Engineer: What is the target, and where does the binder sit?

Analyst: It is a histidine kinase from Flavobacteriaceae, possibly just one domain. A 67-residue minibinder lays two helices against its strands and neighbouring loops. All structures and outcomes here come from computation, with no experimental measurement.

Engineer: The target sequence is: MKHYENAISKFHRSLELNPIPLLSWDFSLTNFGNYCKYQNDIDTLDAIAKNNSWALQPEFKKELQEKEQIIVVTDATLKIVHATKNIFDMNGYTLNEIVGKRPKMFQGKDTDKNTIAAISEAVKNQLPFEARVLNYRKNGSEYWCDIKAQPLFDQNGKMVNFIAYEREVA

The starting binder, our first template, is: MMSDEELFEFVKEIFKNFMFNLKKIKDPKYKEKRKRAYIKYLKRRKKRLKDNPEAVKTIEKMIKEVQ

Predicted structure:
């Protein structure tokens, strides 16, 4: 109770002496900018969800807008149907270069085969997975990619898509 | 690395999706295959999250619900 009341009081004083709206507005402007930046991606993902009759829609808006994770969606055969525009900043590929291709296009000679085998087994069994994968940018440089992914099913229980949330890590 | 908290939130979300889709499966042999595979996944997540007692307890309950 006391900490809650102190936080409210501090907030009031900041509004009067400093445009605390500057700090709050920086936070708000960042959220608004992400909303605008990714609206085309959100519209596309909503259309994919509708066109494939997803039984449950994952919280991809939160992952994209709040966490700025890259989203890659494949069909049931692992052909990429969409990647959010922030993939370009991560690996240098445009959407046109990757649609219709498989995520293995990002792998290379030093990518750990055991990790890829584990991912392949999870996909075969229609299971979610989490992995750290050594991938390669368009320019050939390496990067480590954290991936969390799940299968998506239609209203009849048929797997129709995989969705992956990705980010580059050090 | 994905943080333990982030992983636990992901596990909770996808479990909800798994159970929803599991009840749509009519073929008993296929349904049992899906259950066994998912329990293996959950056991791996329990091991990964072993230092979070809330996560361990939650995942143990999930395993029982799948069975």
């Amino acid at each position: 109770m006391k900490h809650y009341e102190n936080a409210i009081s501090k907030f009031h004083r900041s509004l009067e002496l400093n445009p605390i709206p500057l700090l709050s507005w920086d936070f708000s402007l960042t959220n608004f900018g992400n909303y605008c930046k990714y609206q085309n991606d959100i519209d596309t993902l909503d259309a994919i969800a509708k066109n494939n009759s997803w039984a449950l829609q994952p919280e991809f808006k939160k992952e994209l807008q709040e966490k700025e994770q890259i989203i890659v969606v494949t069909d049931a055969t692992l052909k990429i149907v969409h990647a959010t525009k922030n993939i370009f900043d991560m690996n240098g590929y445009t959407l046109n270069e990757i649609v219709g291709k498989r995520p293995k296009m990002f792998q290379g000679k030093d990518t750990d085969k055991n990790t890829i085998a584990a991912i392949s087994e999870a996909v075969k069994n229609q299971l979610p997975f989490e992995a750290r994968v050594l991938n390669y940018r368009k320019n050939g440089s390496e990067y480590w990619c954290d991936i969390k992914a799940q299968p998506l099913f239609d209203q009849n229980g048929k797997m129709v898509n995989f969705i992956a949330y990705e980010r580059e890590v050090a | 690395m994905m943080s333990d908290e982030e992983l636990f939130e992901f596990v909770k979300e996808i479990f909800k999706n798994f159970m929803f889709n599991l009840k749509k499966i009519k073929d008993p042999k296929y349904k049992e295959k899906r259950k066994r595979a998912y329990i293996k996944y959950l056991k791996r997540r329990k091991k990964r999250l072993k230092d979070n007692p809330e996560a361990v307890k939650t995942i143990e309950k999930m395993i029982k619900e799948v069975q």

What about the substitutions F20D and R34A? Binder Phe20 rests on target Ala55 and Leu56, and binder Arg34 on target Gln126 and Phe153.

Analyst: This variant underperforms badly in silico, and no reliable complex emerges. Both helices give up a large contacting side chain, so either loss could matter.

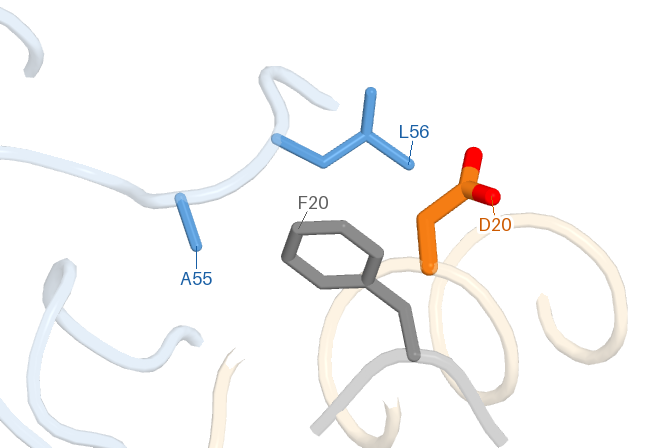
F20D near target Ala55 and Leu56, with old side chains gray, new ones orange and target residues blue. Only one of the repeated predictions is pictured each time, with dashes for its possible hydrogen bonds; a bond that most other predictions lack is treated as absent in the text.

Engineer: And M1I with E13Q? Met1 touches target Arg132, while Glu13 hydrogen-bonds to the target's Glu59 backbone, close to its Glu63.

Analyst: It is predicted to bind worse. Ile1 keeps the contact, but Gln13 only grazes the two glutamates, and binder Asn17 loses its hydrogen bond to target Gln150. Those losses may outweigh any relief from charge repulsion.

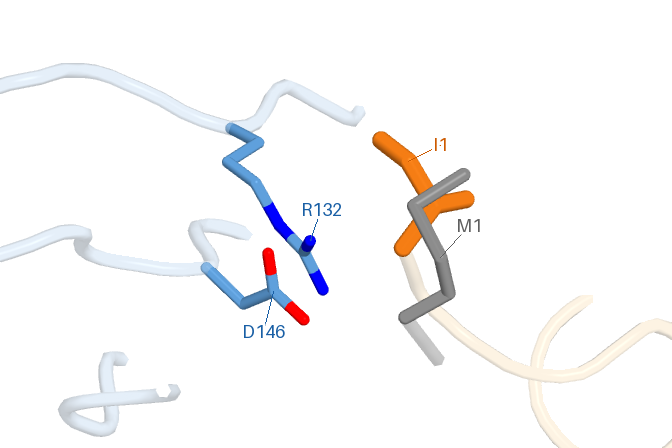
M1I beside target Arg132 and Asp146.

Engineer: What of M2I and F20N? Met2, in the opening loop, touches target Lys148 and bonds through its backbone to target Asp146. Phe20 covers target Ala55 and Leu56.

Analyst: The pair outperforms in silico and becomes the template. Ile2 keeps those contacts and also packs against Asp146, while Asn20 retains Leu56. Binder Asn21 gains a hydrogen bond to the target's Gly157 backbone, suggesting that helix 1 settles more snugly.

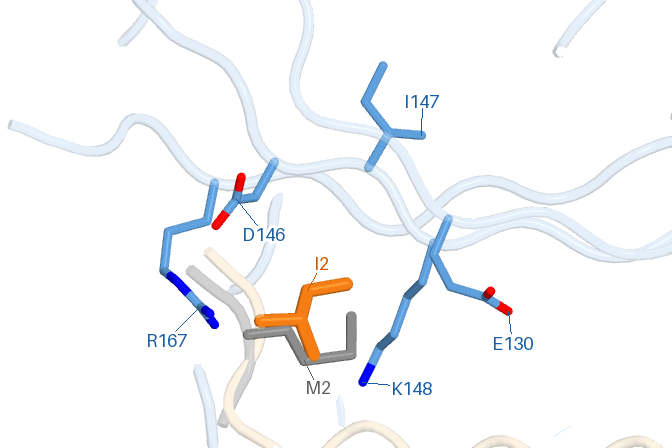
M2I among target Glu130, Asp146, Ile147, Lys148 and Arg167.

Engineer: How about N20Y and N21V? Asn20 touches target Leu56, and Asn21 lies on target Phe153 while bonding to Gly157.

Analyst: Predicted binding is far worse, with no dependable placement. Valine's side chain cannot hydrogen-bond, and tyrosine adds bulk next door; either might unsettle the helix.

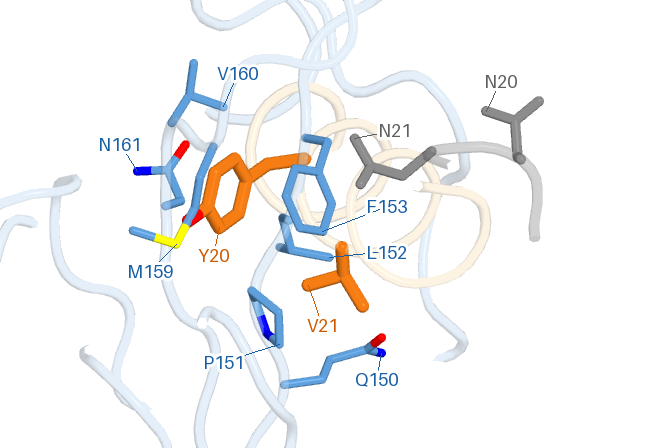
N21V and N20Y overlaid on the template's pose, near target Gln150, Pro151, Leu152 and Phe153.

Engineer: Consider E6Y, E13A and K24Q. Glu6 forms salt bridges with target Lys148 and Arg167, Glu13 contacts target Glu59, and Lys24 bonds to the target's Gln155 backbone.

Analyst: They underperform in silico. Gln24 preserves its bond, but Ala13 has no lasting contact. Tyr6 bonds to target Gln69 and lies against both basic residues without matching their charge, a plausible cost.

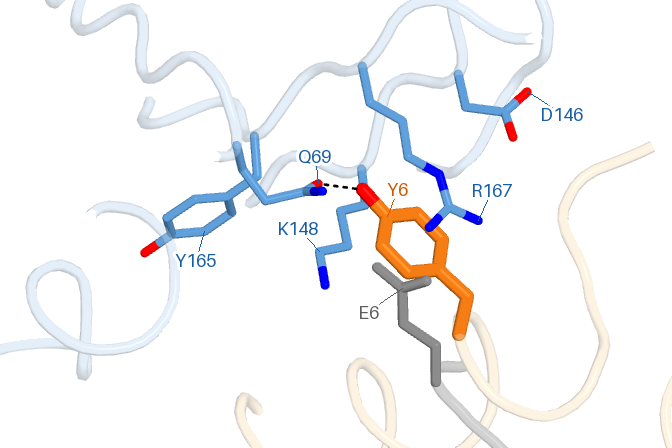
E6Y with target Gln69, Asp146, Lys148, Tyr165 and Arg167.

Engineer: What about L7I, K24R and A37L? On the target, Leu7 touches Glu130, Lys24 meets Gln155, and Ala37 in helix 2 touches Leu127.

Analyst: This variant is predicted to bind better, and all three carry forward. Ile7 stays on Glu130, Arg24 bonds to Gln155 and reaches target Ala55, and Leu37 adds target Asn125. The larger side chains probably fill out the interface's edge, though none can be credited alone.

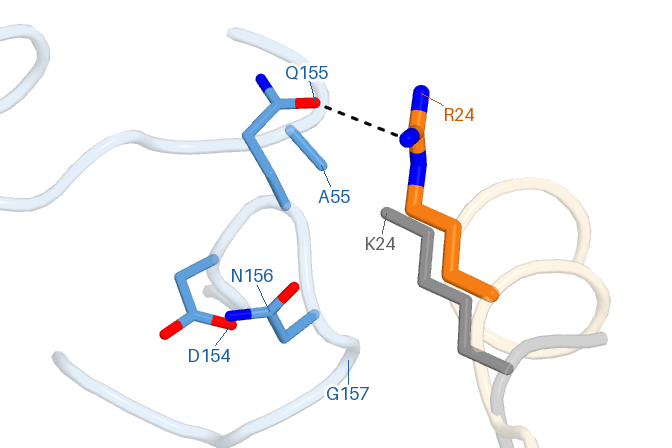
K24R beside target Ala55, Gln155 and Gly157.

Engineer: And I14A with N52S? Ile14 sits against target Pro128 and Gln150, while Asn52 is in a loop with no lasting target contact.

Analyst: It outperforms in silico, giving a new template. Ala14 retains Pro128, and Ser52 remains off the interface. Binder Phe10 now reaches Pro128 and Gln150, so the smaller neighbour may let its ring sit closer.

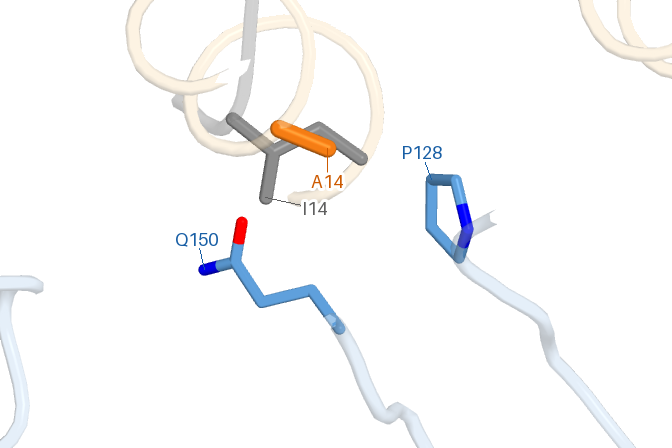
I14A facing target Pro128 and Gln150.

Engineer: Take I2Q, E6R and N17D. On the target, Ile2 lies on Glu130, Ala131 and Asp146, Glu6 pairs with Lys148 and Arg167, and Asn17 bonds to Gln150 and the Pro151 backbone.

Analyst: The prediction is for much worse binding. Gln2 finds backbone hydrogen bonds, but Asp17 loses the one to Pro151, and Arg6 brings positive charge beside two positive residues. Repulsion is a likely contributor.

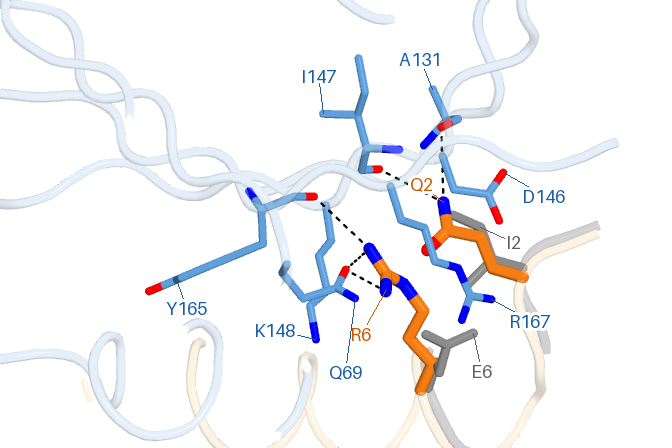
I2Q and E6R near target Ala131, Ile147, Lys148 and Arg167.

Engineer: What happens with N20Q and L37A? Asn20 rests on target Leu56, and Leu37 on target Asn125 and Leu127.

Analyst: They underperform by a wide margin in silico. Gln20 scarcely reaches Leu56, Ala37 loses Asn125, and binder Glu13 leaves target Tyr165. Thinner packing on both helices may be responsible.

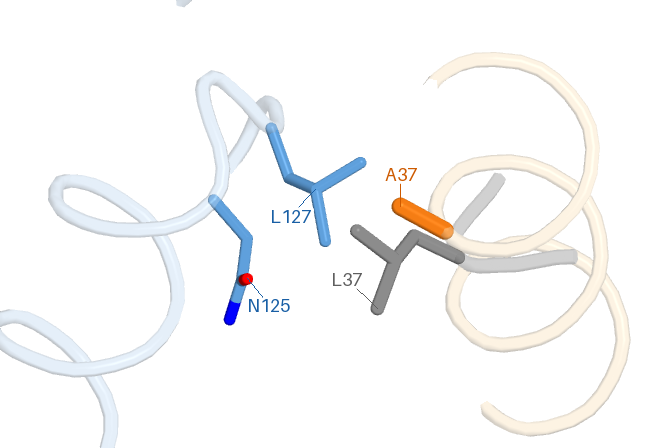
L37A next to target Asn125 and Leu127.

Engineer: And K16Y with N17D? Lys16 only brushes target Leu56, while Asn17 bonds to target Gln150 and Pro151.

Analyst: Binding is predicted to be worse. Tyr16 adds little contact, and Asp17 keeps Gln150 but again loses Pro151. Aspartate lacks asparagine's side-chain hydrogen donor, which a backbone carbonyl would need.

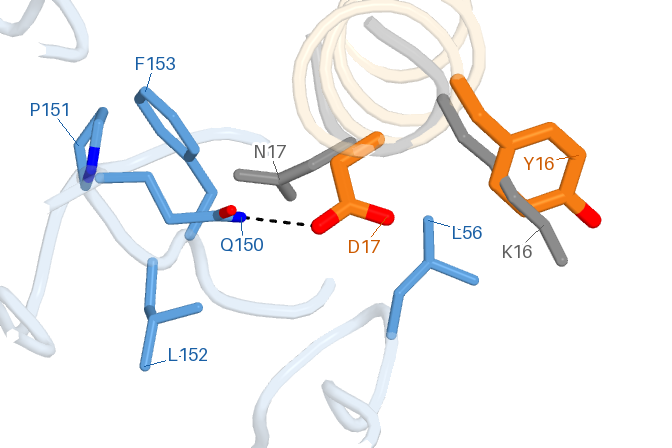
N17D and K16Y near target Leu56, Gln150 and Pro151.

Engineer: How do M1Y and Y41K fare? Met1's backbone bonds to target Arg132. Tyr41 covers target Leu127, Pro128 and Glu130, hydrogen-bonding to the last.

Analyst: They underperform severely in silico, leaving the binder's position uncertain. Lysine could pair with Glu130 but cannot reproduce a ring's broad packing. That seems the likelier problem, although Tyr1 may contribute.

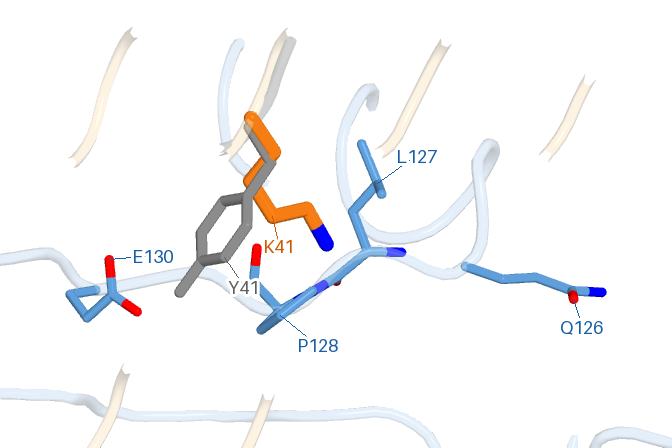
Y41K overlaid on the template's pose, by target Leu127, Pro128 and Glu130.

Engineer: What about E6V and F10Q? Glu6 has its salt bridges, and Phe10 nests among target Pro128, Glu130, Lys148, Ala149, Gln150 and Tyr165.

Analyst: The variant is predicted to bind worse. Val6 hardly reaches Lys148. Gln10 bonds to Glu130 and the target's Phe129 and Ala149 backbone, but this apparently cannot repay the lost ring and charge pairing.

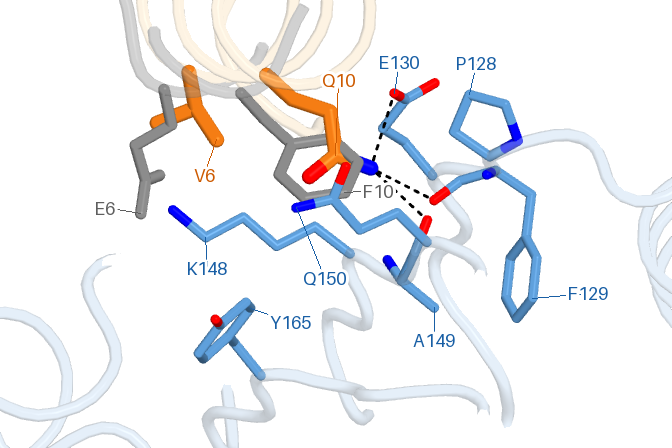
F10Q and E6V near target Phe129, Glu130, Lys148 and Ala149.

Engineer: And F10E with R45P? Phe10 fills that same hollow, and Arg45 forms a salt bridge with target Glu130.

Analyst: In silico they underperform heavily, and no credible complex forms. Glu10 would put negative charge near Glu130, while proline removes the salt bridge and may distort helix 2.

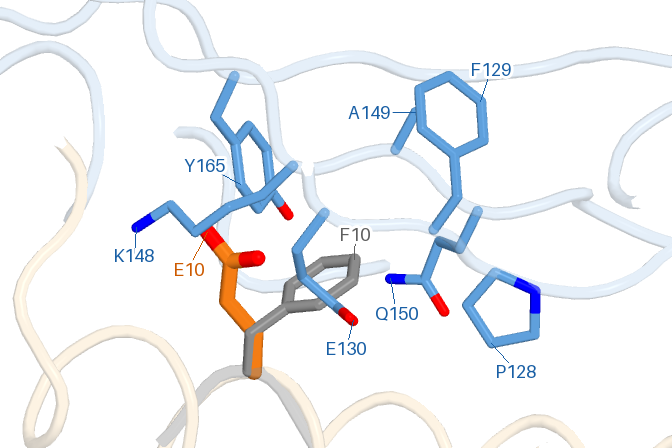
F10E overlaid on the template's pose, among target Pro128, Glu130, Lys148 and Tyr165.

Engineer: Consider I7Y, E13P and N20Y. On the target, Ile7 touches Glu130 and Asn20 touches Leu56. Glu13 lies against Pro58 and Glu59 and bonds to Gln150 and Tyr165.

Analyst: Much worse binding is predicted. Tyr7 keeps Glu130 and Tyr20 adds target Ala55, but Pro13 only skims Gln150, and binder Asn17 loses its bond there. Proline probably disrupts the middle of helix 1.

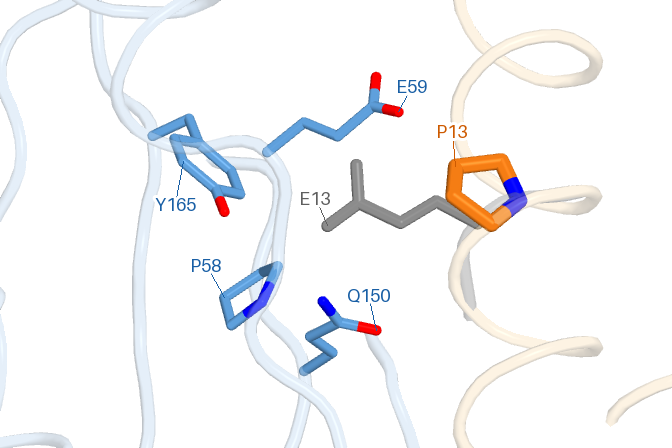
E13P beside target Pro58, Glu59, Gln150 and Tyr165.

Engineer: What of M1S, R34Q and R45K? Met1's backbone bonds to target Arg132, Arg34 bonds to target Gln126 and touches Phe153, and Arg45 pairs with target Glu130.

Analyst: The variant performs about level in silico, so the template stays. Ser1 keeps the backbone bond and Lys45 the salt bridge. Gln34 makes only glancing contact, suggesting that Arg34's interactions are dispensable in this combination.

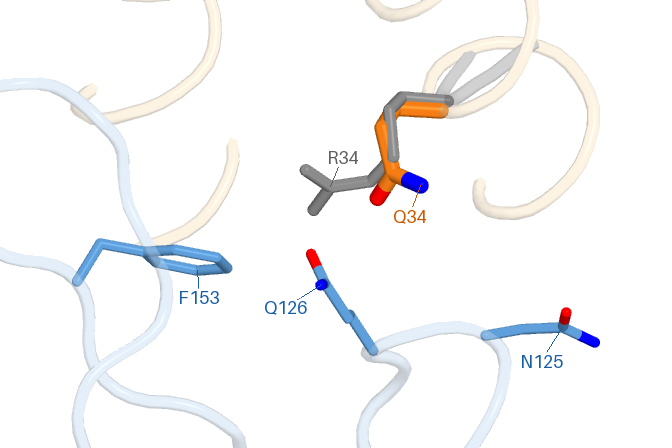
R34Q near target Asn125, Gln126 and Phe153.

Engineer: And E13I with N21Q? Glu13 bonds to target Gln150 and Tyr165 but lies near the acidic Glu63. Asn21 contacts target Phe153 and Gly157.

Analyst: Predicted binding is essentially unchanged, and neither is kept. Gln21 preserves the Gly157 backbone bond, while Ile13 makes little contact. Shedding repulsion might offset the lost bonds, but the contacts don't explain why earlier variants with a neutral residue there fare worse.

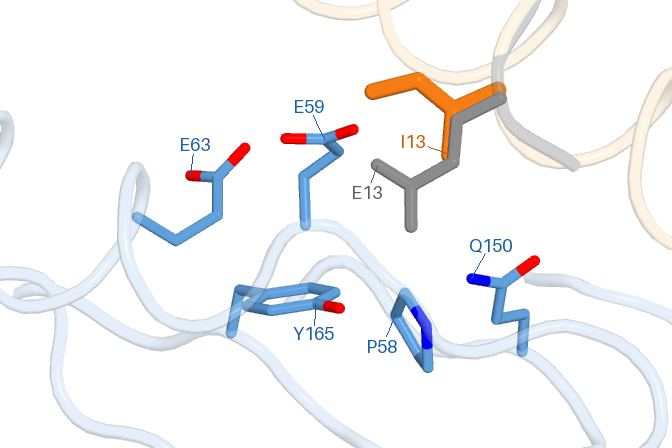
E13I with target Glu59, Glu63, Gln150 and Tyr165.

Engineer: How about I2G and F10Y? Ile2 lies on target Glu130, Ala131 and Asp146, and Phe10 occupies the hollow beside target Pro128.

Analyst: They underperform sharply in silico. Gly2 offers only a backbone bond to Asp146. Tyr10 bonds to the target's Ala149 and Gln150 backbone but loses Pro128. Its hydroxyl may shift the ring, or glycine may loosen the opening loop.

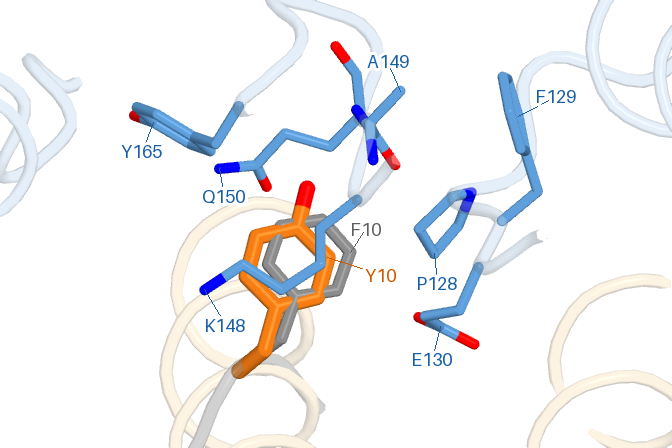
F10Y among target Pro128, Glu130, Ala149 and Gln150.

Engineer: Take N17D with N21K. Asn17 bonds to target Gln150 and Pro151, and Asn21 bonds to target Gly157 while touching Phe153.

Analyst: This pair is predicted to bind far worse. Asp17 makes only faint contacts, and Lys21 stays on Phe153 but trades Gly157 for target Gln126. Losing both bonds to the target's backbone probably loosens helix 1.

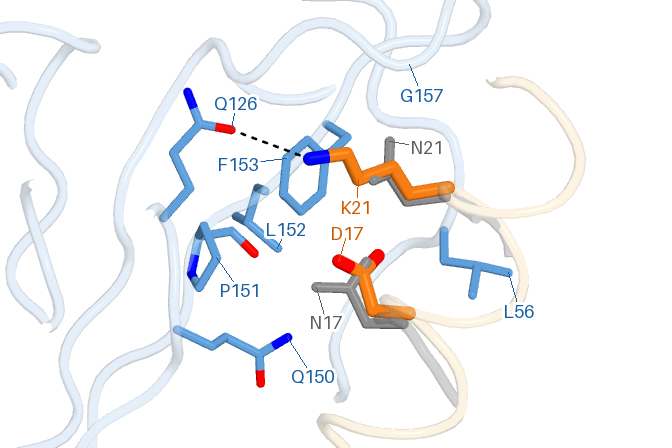
N17D and N21K near target Gln126, Gln150, Pro151, Phe153 and Gly157.

Engineer: What about F10I, R34L and Y41W? Phe10 fills its hollow, Arg34 meets target Gln126 and Phe153, and Tyr41 spans target Leu127, Pro128 and Glu130.

Analyst: The variant underperforms greatly in silico. Ile10 holds only target Lys148, Leu34 just brushes Gln126, and Trp41 bonds to the Pro128 backbone but leaves Glu130. Hydrophobic character seems insufficient without matching shape.

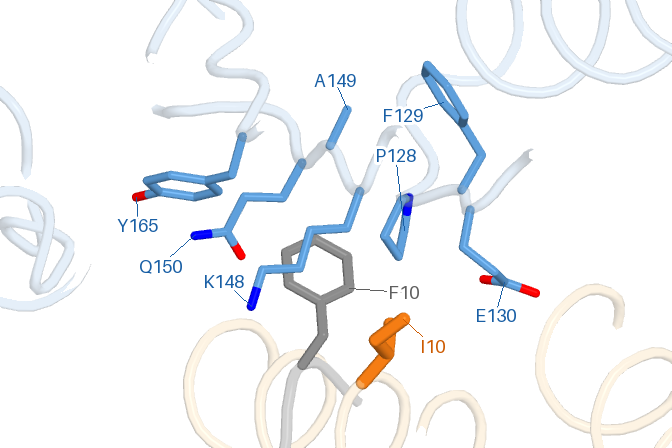
F10I among target Pro128, Glu130, Lys148 and Tyr165.

Engineer: Which design is best overall?

Analyst: The template carrying M2I, L7I, I14A, F20N, K24R, A37L and N52S. It has a confidently modelled interface and is predicted to bind far better than the start.

Its sequence is: MISDEEIFEFVKEAFKNFMNNLKRIKDPKYKEKRKRLYIKYLKRRKKRLKDSPEAVKTIEKMIKEVQ

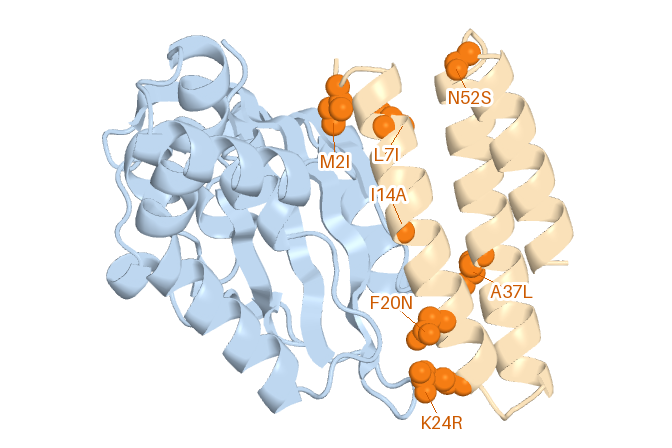
The whole final complex, with the target pale blue, the binder pale orange and side chains that differ from the start as orange spheres.

Engineer: So what does this target want from a binder?

Analyst: The predictions favor phenylalanine at binder position 10, in the hollow between target Pro128 and Tyr165, with a small neighbour at 14. They favor Tyr41 across target Leu127, Pro128 and Glu130, an acid at 6 facing target Lys148 and Arg167, and a base at 45 facing Glu130. Amides at 17 and 21 suit the target's backbone at Pro151 and Gly157. Around this core, the preferred binder has Ile2, Ile7, Asn20, Arg24 and Leu37, while positions 1, 13 and 34 tolerate some changes.

The predictions argue against replacing Phe10 or Tyr41, removing the negative charge at 6, placing aspartate at 17, or putting proline within the helices. Since every variant combines substitutions, these single-position preferences remain inferences.